# Side-chain replacements in a minibinder against a bacterial DUF1810 domain-containing protein

Target sequence: MRSDGFDLERFVSAQADSYQRVLAELTGGKKQSHWMWYIFPQIAGLGRSDMAQRYAIQSLAEAVAYRQHPILGPRLLTCCGLVVAVEGKTALEILGSGIDVQKFQSSMTLFALTADGESVFSAALDNYFAGEADTQTLVLLRK

Starting binder sequence: MFRLSDLTAEDARALARFLARRQGEDYADRFIAAYRSGESDFTRSELRRFYYALLALRRIRNQ

The two are predicted to dock like this:
């Protein structure tokens, strides 16, 4: 929805040709290609690359809008659920790099704040991060 | 709390196939046996993982 002042179409466009590959990789329990920026977006101010800046979420209000988006919201829930459902692997084993593990923690911290109580996002923090939020994300959201 | 009694046969089949792919046939057989009997020794953590897997599988099916 462009009427709310957020350009969420950038995520829809980025996912148009990649989403089925993302699903296949996550269903298999291991990320194999490069899509973290727009599948598990994080708050602005953490990444420096052009991709990190383009797909950064600017505010909690944008995260709420993302979650309520009729395409992006269900996709985020689906992808997060597939990660949460992995038994017997660490986040590093699923995602393949420490950078992606950090992005995932940051993303789950952000989106957990869009929910009241337990969510798939808080389940991800519980399963892979001992329930710990990404402190940098919380600091950036205060600004 | 997620309960095996909440599953339809379609959901149970989808989850069993997913678990076989991810965790192996023996693990999926444990799940199938628990579904059929209504009793299981799966932990709360495992049942929570099944719940989120089920929600994801339903969304994929309905796309």
């Amino acid at each position: 929805m462009r009427s709310d002042g957020f350009d969420l179409e950038r995520f829809v466009s980025a996912q148009a040709d990649s989403y089925q590959r993302v699903l296949a990789e996550l269903t298999g329990g291991k990320k194999q290609s490069h899509w973290m920026w727009y599948i598990f977006p994080q708050i602005a101010g953490l990444g420096r690359s052009d991709m990190a800046q383009r797909y950064a979420i600017q505010s909690l209000a944008e995260a709420v809008a993302y979650r309520q988006h009729p395409i992006l919201g269900p996709r985020l829930l689906t992808c997060c659920g597939l990660v949460v459902a992995v038994e017997g692997k660490t986040a590093l084993e699923i995602l393949g790099s420490g950078i992606d593990v950090q992005k995932f923690q940051s993303s789950m911290t952000l989106f957990a704040l869009t929910a009241d109580g337990e969510s798939v996002f808080s389940a991800a923090l519980d399963n892979y991060f001992a329930g710990e939020a990404d402190t940098q994300t919380l600091v950036l959201l205060r600004k | 709390m997620f309960r095996l009694s909440d599953l339809t046969a379609e959901d149970a089949r989808a989850l069993a196939r997913f678990l076989a792919r991810r965790q192996g046939e023996d693990y999926a057989d444990r799940f199938i046996a628990a579904y059929r009997s209504g009793e299981s020794d799966f932990t709360r953590s495992e049942l929570r993982r099944f719940y989120y897997a089920l929600l994801a599988l339903r969304r994929i099916r309905n796309q």

All structures and binding outcomes described here were predicted by computation, and none was measured experimentally.

## Arg59Tyr

Our calculations indicated that Arg59Tyr, in the binder's third helix, strongly disfavored complex formation. Arginine had lain against Pro74 and Leu77 in a target helix. Tyrosine kept the Pro74 contact but met Thr78 instead of Leu77. A rigid ring may follow this surface less well than arginine's long, flexible chain, and the replacement also removed a positive charge. The starting sequence remained the best design so far.

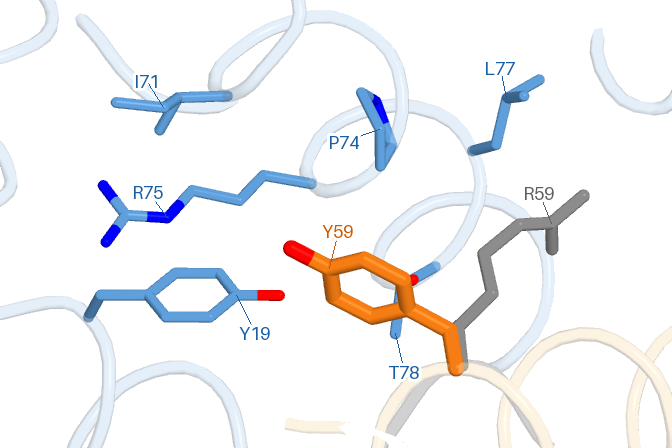
Arg59Tyr near target Pro74, Leu77 and Thr78, with the old side chain in gray, the new one in orange and target residues in blue. Each close-up shows one of several predicted models, with close polar atoms joined by dashes; the text goes by what most predictions agree on, which may be fewer bonds.

## Ala9Arg

The target was predicted to associate about as readily with the Ala9Arg design as with the best design so far. Neither side chain made a steady target contact from this position in the binder's first helix, which probably explained why added bulk and charge mattered so little. Alanine was retained.

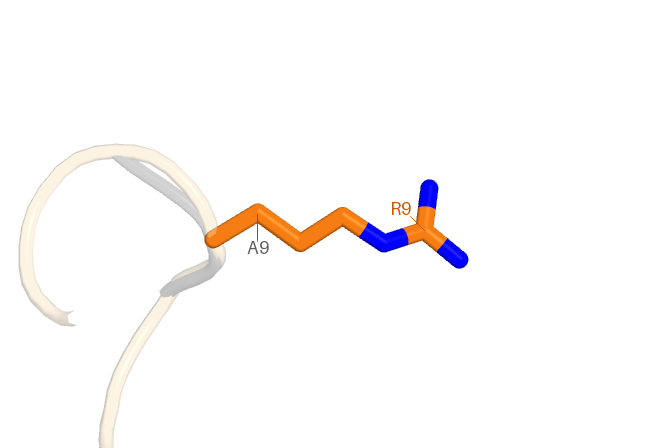
Ala9Arg, with no target residue close enough to be drawn.

## Ala56Leu

With Ala56Leu, the binder ranked far below the best design so far in predicted binding. Alanine's methyl group, on the third helix, had nestled against target Thr78 and Leu82. With leucine, the complex could not be modelled reliably, so its contacts were unknown. The likely cause was crowding, since even a hydrophobic side chain needs room to fit against a hydrophobic partner. Leucine was not kept.

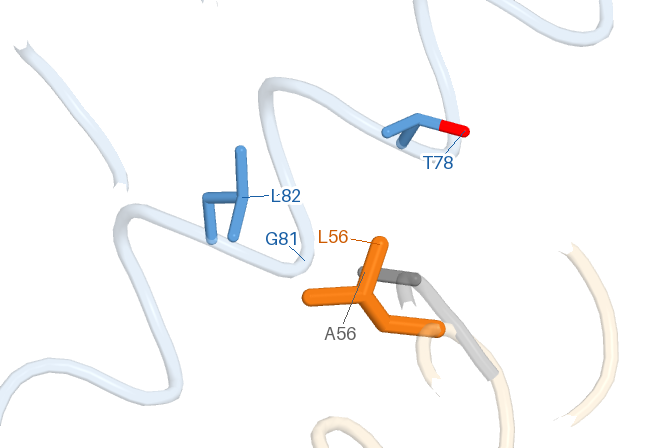
Ala56Leu beside target Thr78, Gly81 and Leu82.

## Arg49Gln

The computed binding outcome for Arg49Gln was a large loss. From the binder's third helix, arginine had formed a salt bridge with target Glu87, hydrogen-bonded to the backbone of Val84 and Val86, and rested against Ala85 and Glu87. Glutamine only leaned on Val84 and Glu87. Being shorter and neutral, it apparently could not stand in for a guanidinium group, which pairs with a carboxylate while also donating hydrogen bonds. Arginine stayed.

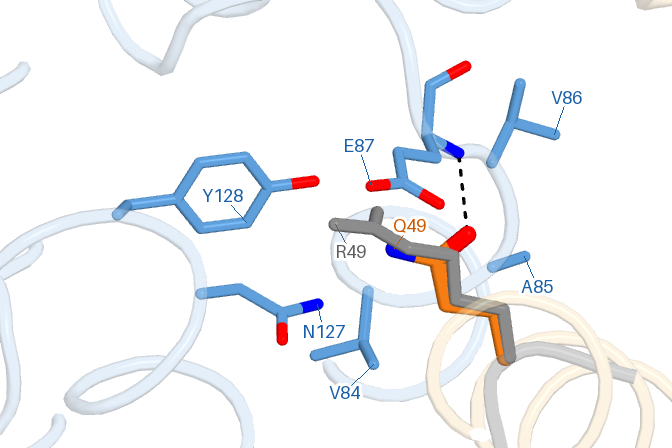
Arg49Gln beside the target stretch from Val84 to Glu87.

## Arg59Gln

The Arg59Gln design was predicted to bind less tightly than the best design so far and was set aside. Glutamine gave up arginine's contacts with target Pro74 and Leu77 and touched only Thr78. It is flexible, so ring rigidity could not be the whole explanation at this position. Arginine's reach or charge seemed more important.

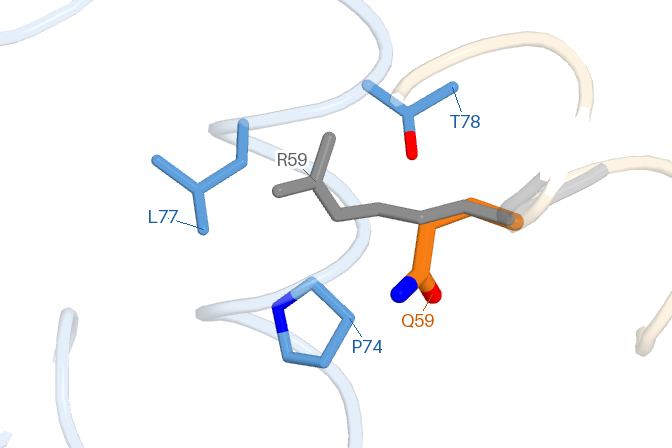
Arg59Gln near target Pro74, Leu77 and Thr78.

## Ala56Gln

Predicted binding suffered greatly with Ala56Gln, which was discarded. Where alanine had fitted against target Thr78 and Leu82, glutamine left the binder without a dependable modelled position. A polar side chain had now fared like a hydrophobic one, pointing to size as the shared problem.

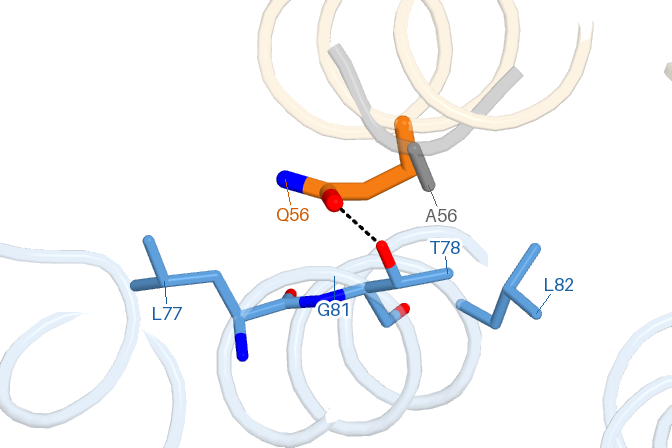
Ala56Gln beside target Leu77, Thr78, Gly81 and Leu82.

## Arg49Thr

Calculations indicated that Arg49Thr strongly disfavored complex formation. Threonine touched target Ala85 and Glu87 and hydrogen-bonded to Glu87, but the salt bridge and the bonds to the Val84 and Val86 backbone disappeared.

Elsewhere, binder Arg22 gained a hydrogen bond to the target's Ala85 backbone, binder Glu46 no longer sat near the like-charged Glu87, and binder Arg59 left Pro74. Neither the new bonds nor the eased repulsion appeared to make up for the missing arginine, so the replacement was not adopted.

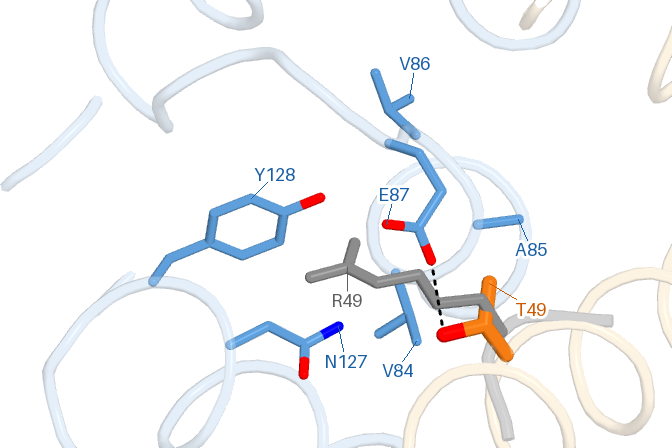
Arg49Thr near target Val84, Ala85, Val86 and Glu87.

## Tyr35Trp

The Tyr35Trp design was expected to associate with the target about as readily as the best design so far. Neither aromatic residue, on the binder's second helix, steadily touched the target. Binder Tyr52 gained a hydrogen bond to the target's Val120 backbone, and binder Ala56 met Gly81, but these indirect changes brought no evident benefit. Tyrosine was kept.

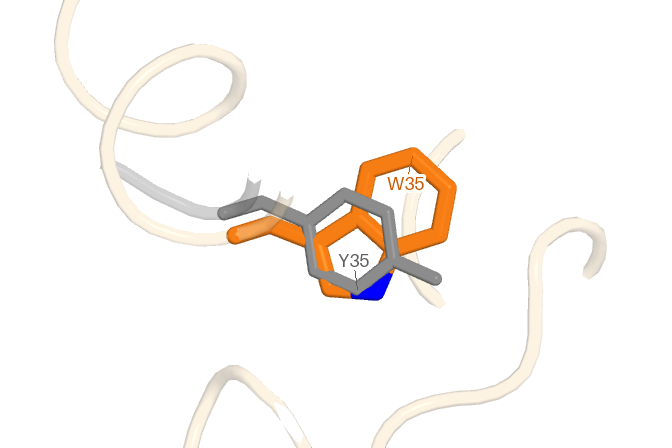
Tyr35Trp, with no target residue near enough to appear.

## Gln23Tyr

Gln23Tyr placed the binder far below the best design so far in predicted binding. Glutamine, in the first helix, had rested on Glu87 in a target loop. Tyrosine kept that contact and added hydrogen bonds to the backbone of Ala85 and Glu87. Binder Arg22 also gained a bond to the Ala85 backbone while losing touch with target Gly29. These contacts did not explain the decline, and they showed that extra hydrogen bonds need not improve a design. Glutamine stayed.

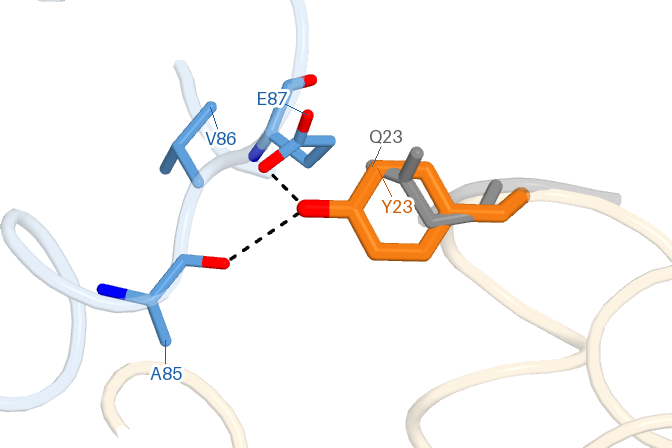
Gln23Tyr beside target Ala85, Val86 and Glu87.

## Phe18His

For Phe18His, the predicted outcome was a large loss in binding. Phenylalanine, on the binder's first helix, had covered a largely nonpolar patch formed by target Thr27, Leu82 and Ala85. Histidine only grazed Thr27, and binder Arg49 lost its hydrogen bond to the target's Val84 backbone. The imidazole ring was probably too polar for this patch, and it was not kept.

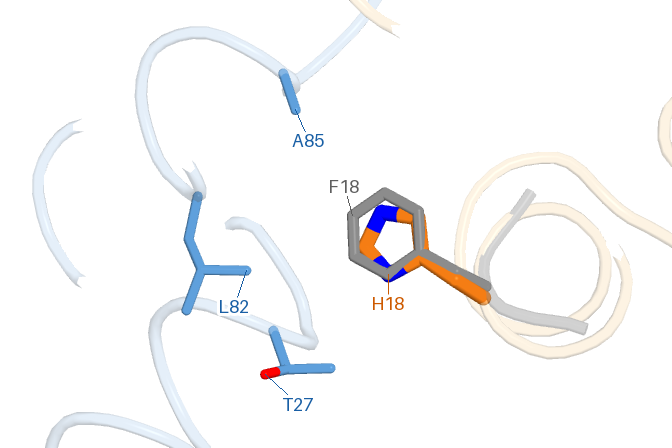
Phe18His facing target Thr27, Leu82 and Ala85.

## Arg59His

The Arg59His design was modelled as binding less tightly than the best design so far. Like tyrosine, histidine touched target Pro74 and Thr78 but missed Leu77. Every replacement at this position had thus traded Leu77 for Thr78 and given up a full positive charge, and either change could have contributed. Arginine was retained.

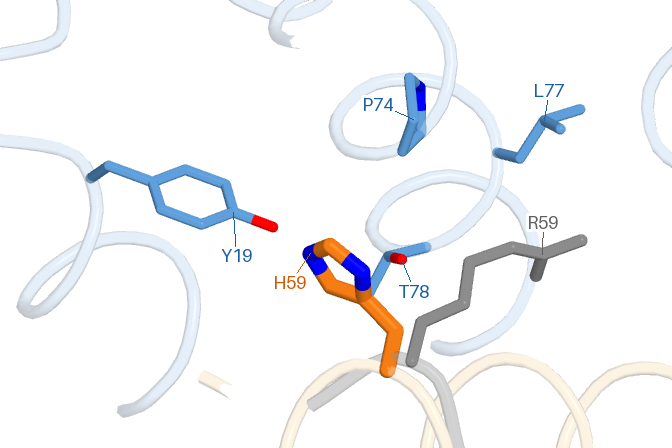
Arg59His near target Tyr19, Pro74, Leu77 and Thr78.

## Phe18Leu

Predicted binding improved with Phe18Leu. Leucine stayed against target Thr27 but lacked phenylalanine's contacts with Leu82 and Ala85. Binder Arg22 also left target Gly29, and binder Arg59 left Pro74, so the contacts offered no explanation for the gain. Possibly leucine, which is smaller, still nonpolar and well suited to a helix, let the binder settle more comfortably. This became the best design so far, and Leu18 was carried forward.

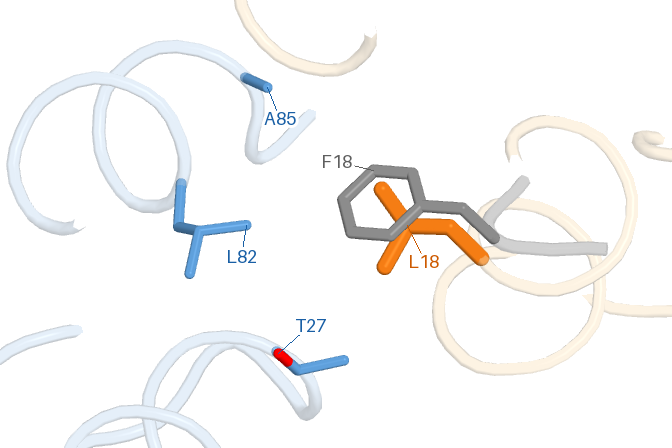
Phe18Leu facing target Thr27, Leu82 and Ala85.

## Leu18Asp

Our calculations indicated that Leu18Asp strongly disfavored complex formation relative to the Leu18 design. Leucine's contact with target Thr27 vanished, and aspartate found no steady partner. Binder Arg22 came against Thr27 but lost its hydrogen bond to the Leu82 backbone, while binder Arg49 left Ala85. Binder Arg48 and Tyr52 gained hydrogen bonds to target Asn127 and the Val120 backbone, respectively.

Aspartate's charge would be costly to shield from water beside a nonpolar patch. Together with the histidine result, this suggested that position 18 needed a hydrophobic side chain. Leucine stayed.

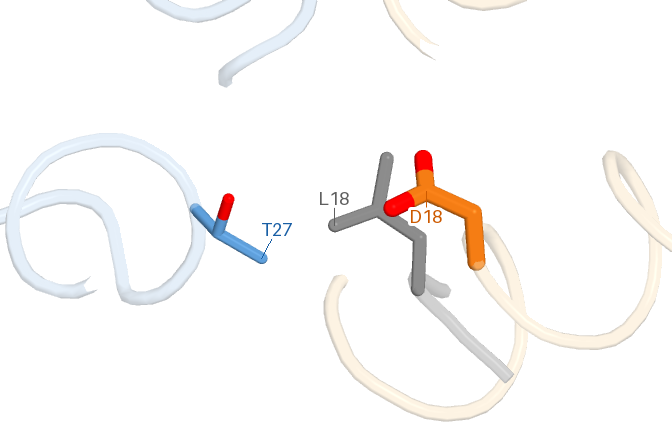
Leu18Asp near target Thr27.

## Ala56Met

The target was predicted to associate far less readily with the Ala56Met design than with the best design so far. In that Leu18 design, alanine sat against target Thr78, Gly81 and Leu82. With methionine, no trustworthy arrangement of the complex emerged. Even an unbranched, flexible chain seemed too large where the binder's helix approached the target's so closely. Alanine was kept.

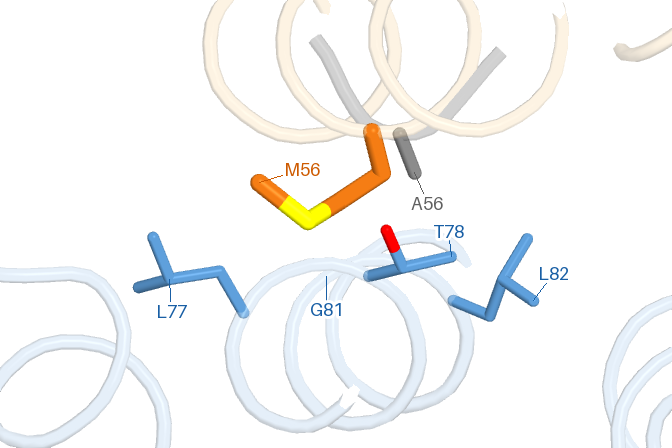
Ala56Met beside target Thr78, Gly81 and Leu82.

## Tyr52Glu

With Tyr52Glu, predicted binding fell far below that of the best design so far. Tyrosine, on the binder's third helix, had spanned target Val84, Val120 and Ala123, whereas glutamate reached only Val84. Binder Arg48 also lost its salt bridge to target Glu118. New contacts from binder Arg22 to the Ala85 backbone and from binder Arg59 to Thr78 did not compensate.

The replacement probably both uncovered a hydrophobic surface and put a negative charge in an already acidic neighborhood. It was not adopted.

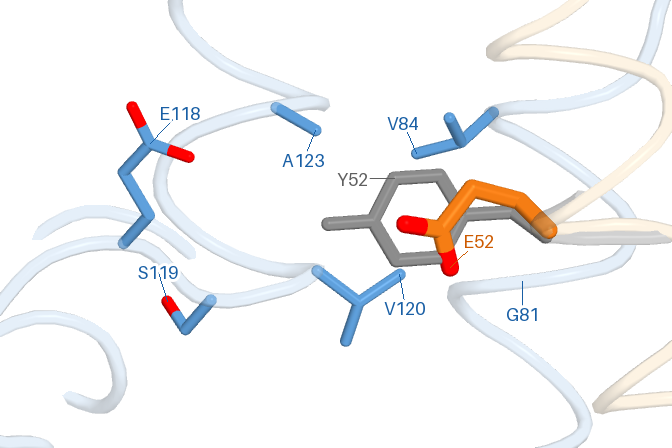
Tyr52Glu near target Val84, Glu118, Val120 and Ala123.

## Arg22Gln

The computed binding outcome for Arg22Gln was a gain over the Leu18 design. From the binder's first helix, arginine had hydrogen-bonded to the backbone of target Leu26, Thr27 and Leu82 and rested on Val86. Glutamine preserved these contacts except that it bonded to the backbone of Val86 instead of Thr27. Binder Leu18 now reached target Leu82, binder Arg49 shifted its packing from Ala85 to Val84, and binder Tyr52 gained a hydrogen bond to Glu118.

Unlike Arg49, Arg22 had formed no salt bridge. A compact, neutral amide, able both to donate and to accept hydrogen bonds, may have served the backbone groups here without the cost of burying a charge. The replacement was kept.

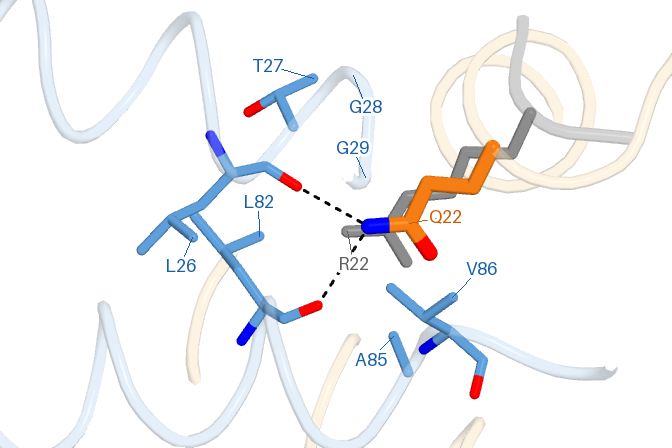
Arg22Gln among target Leu26, Thr27, Leu82 and Val86.

## The final design

The best design overall combined Phe18Leu and Arg22Gln. Its predicted binding was far better than that of the starting design, and its interface was modelled with confidence.

Final binder sequence: MFRLSDLTAEDARALARLLARQQGEDYADRFIAAYRSGESDFTRSELRRFYYALLALRRIRNQ

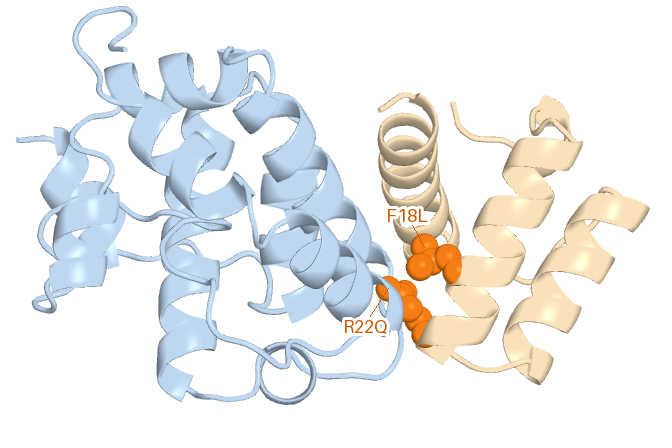
The whole final complex, with the target in pale blue, the binder in pale orange and the side chains changed from the start as orange spheres.

## What the predictions favored against this target

The binder's first and third helices carried the interface. On the first, the predictions favored a nonpolar residue at position 18, facing target Thr27 and Leu82, with leucine ahead of phenylalanine. At position 22, they favored glutamine for bonding to the backbone of target Leu26, Leu82 and Val86. At position 23, beside target Glu87, they preferred glutamine to tyrosine.

On the third helix, they favored arginine at position 49 to pair with target Glu87 and bond to the nearby backbone. They also favored tyrosine at 52 to cover target Val84, Val120 and Ala123, a small alanine at 56 against Thr78, Gly81 and Leu82, and a long arginine at 59 along Pro74 and Leu77.

Binder Arg48 formed salt bridges with target Glu118 and Asp126, binder Ile60 lay against Leu23 and Thr78, and binder Glu46 remained near the like-charged Glu87. These positions were never varied, so their preferences were untested. The replacements at positions 9 and 35, away from the interface, made little difference.

The predictions argued against polar or charged residues at 18, a bulky ring at 23, shorter neutral residues at 49 or 59, an acidic residue at 52, and larger side chains at 56.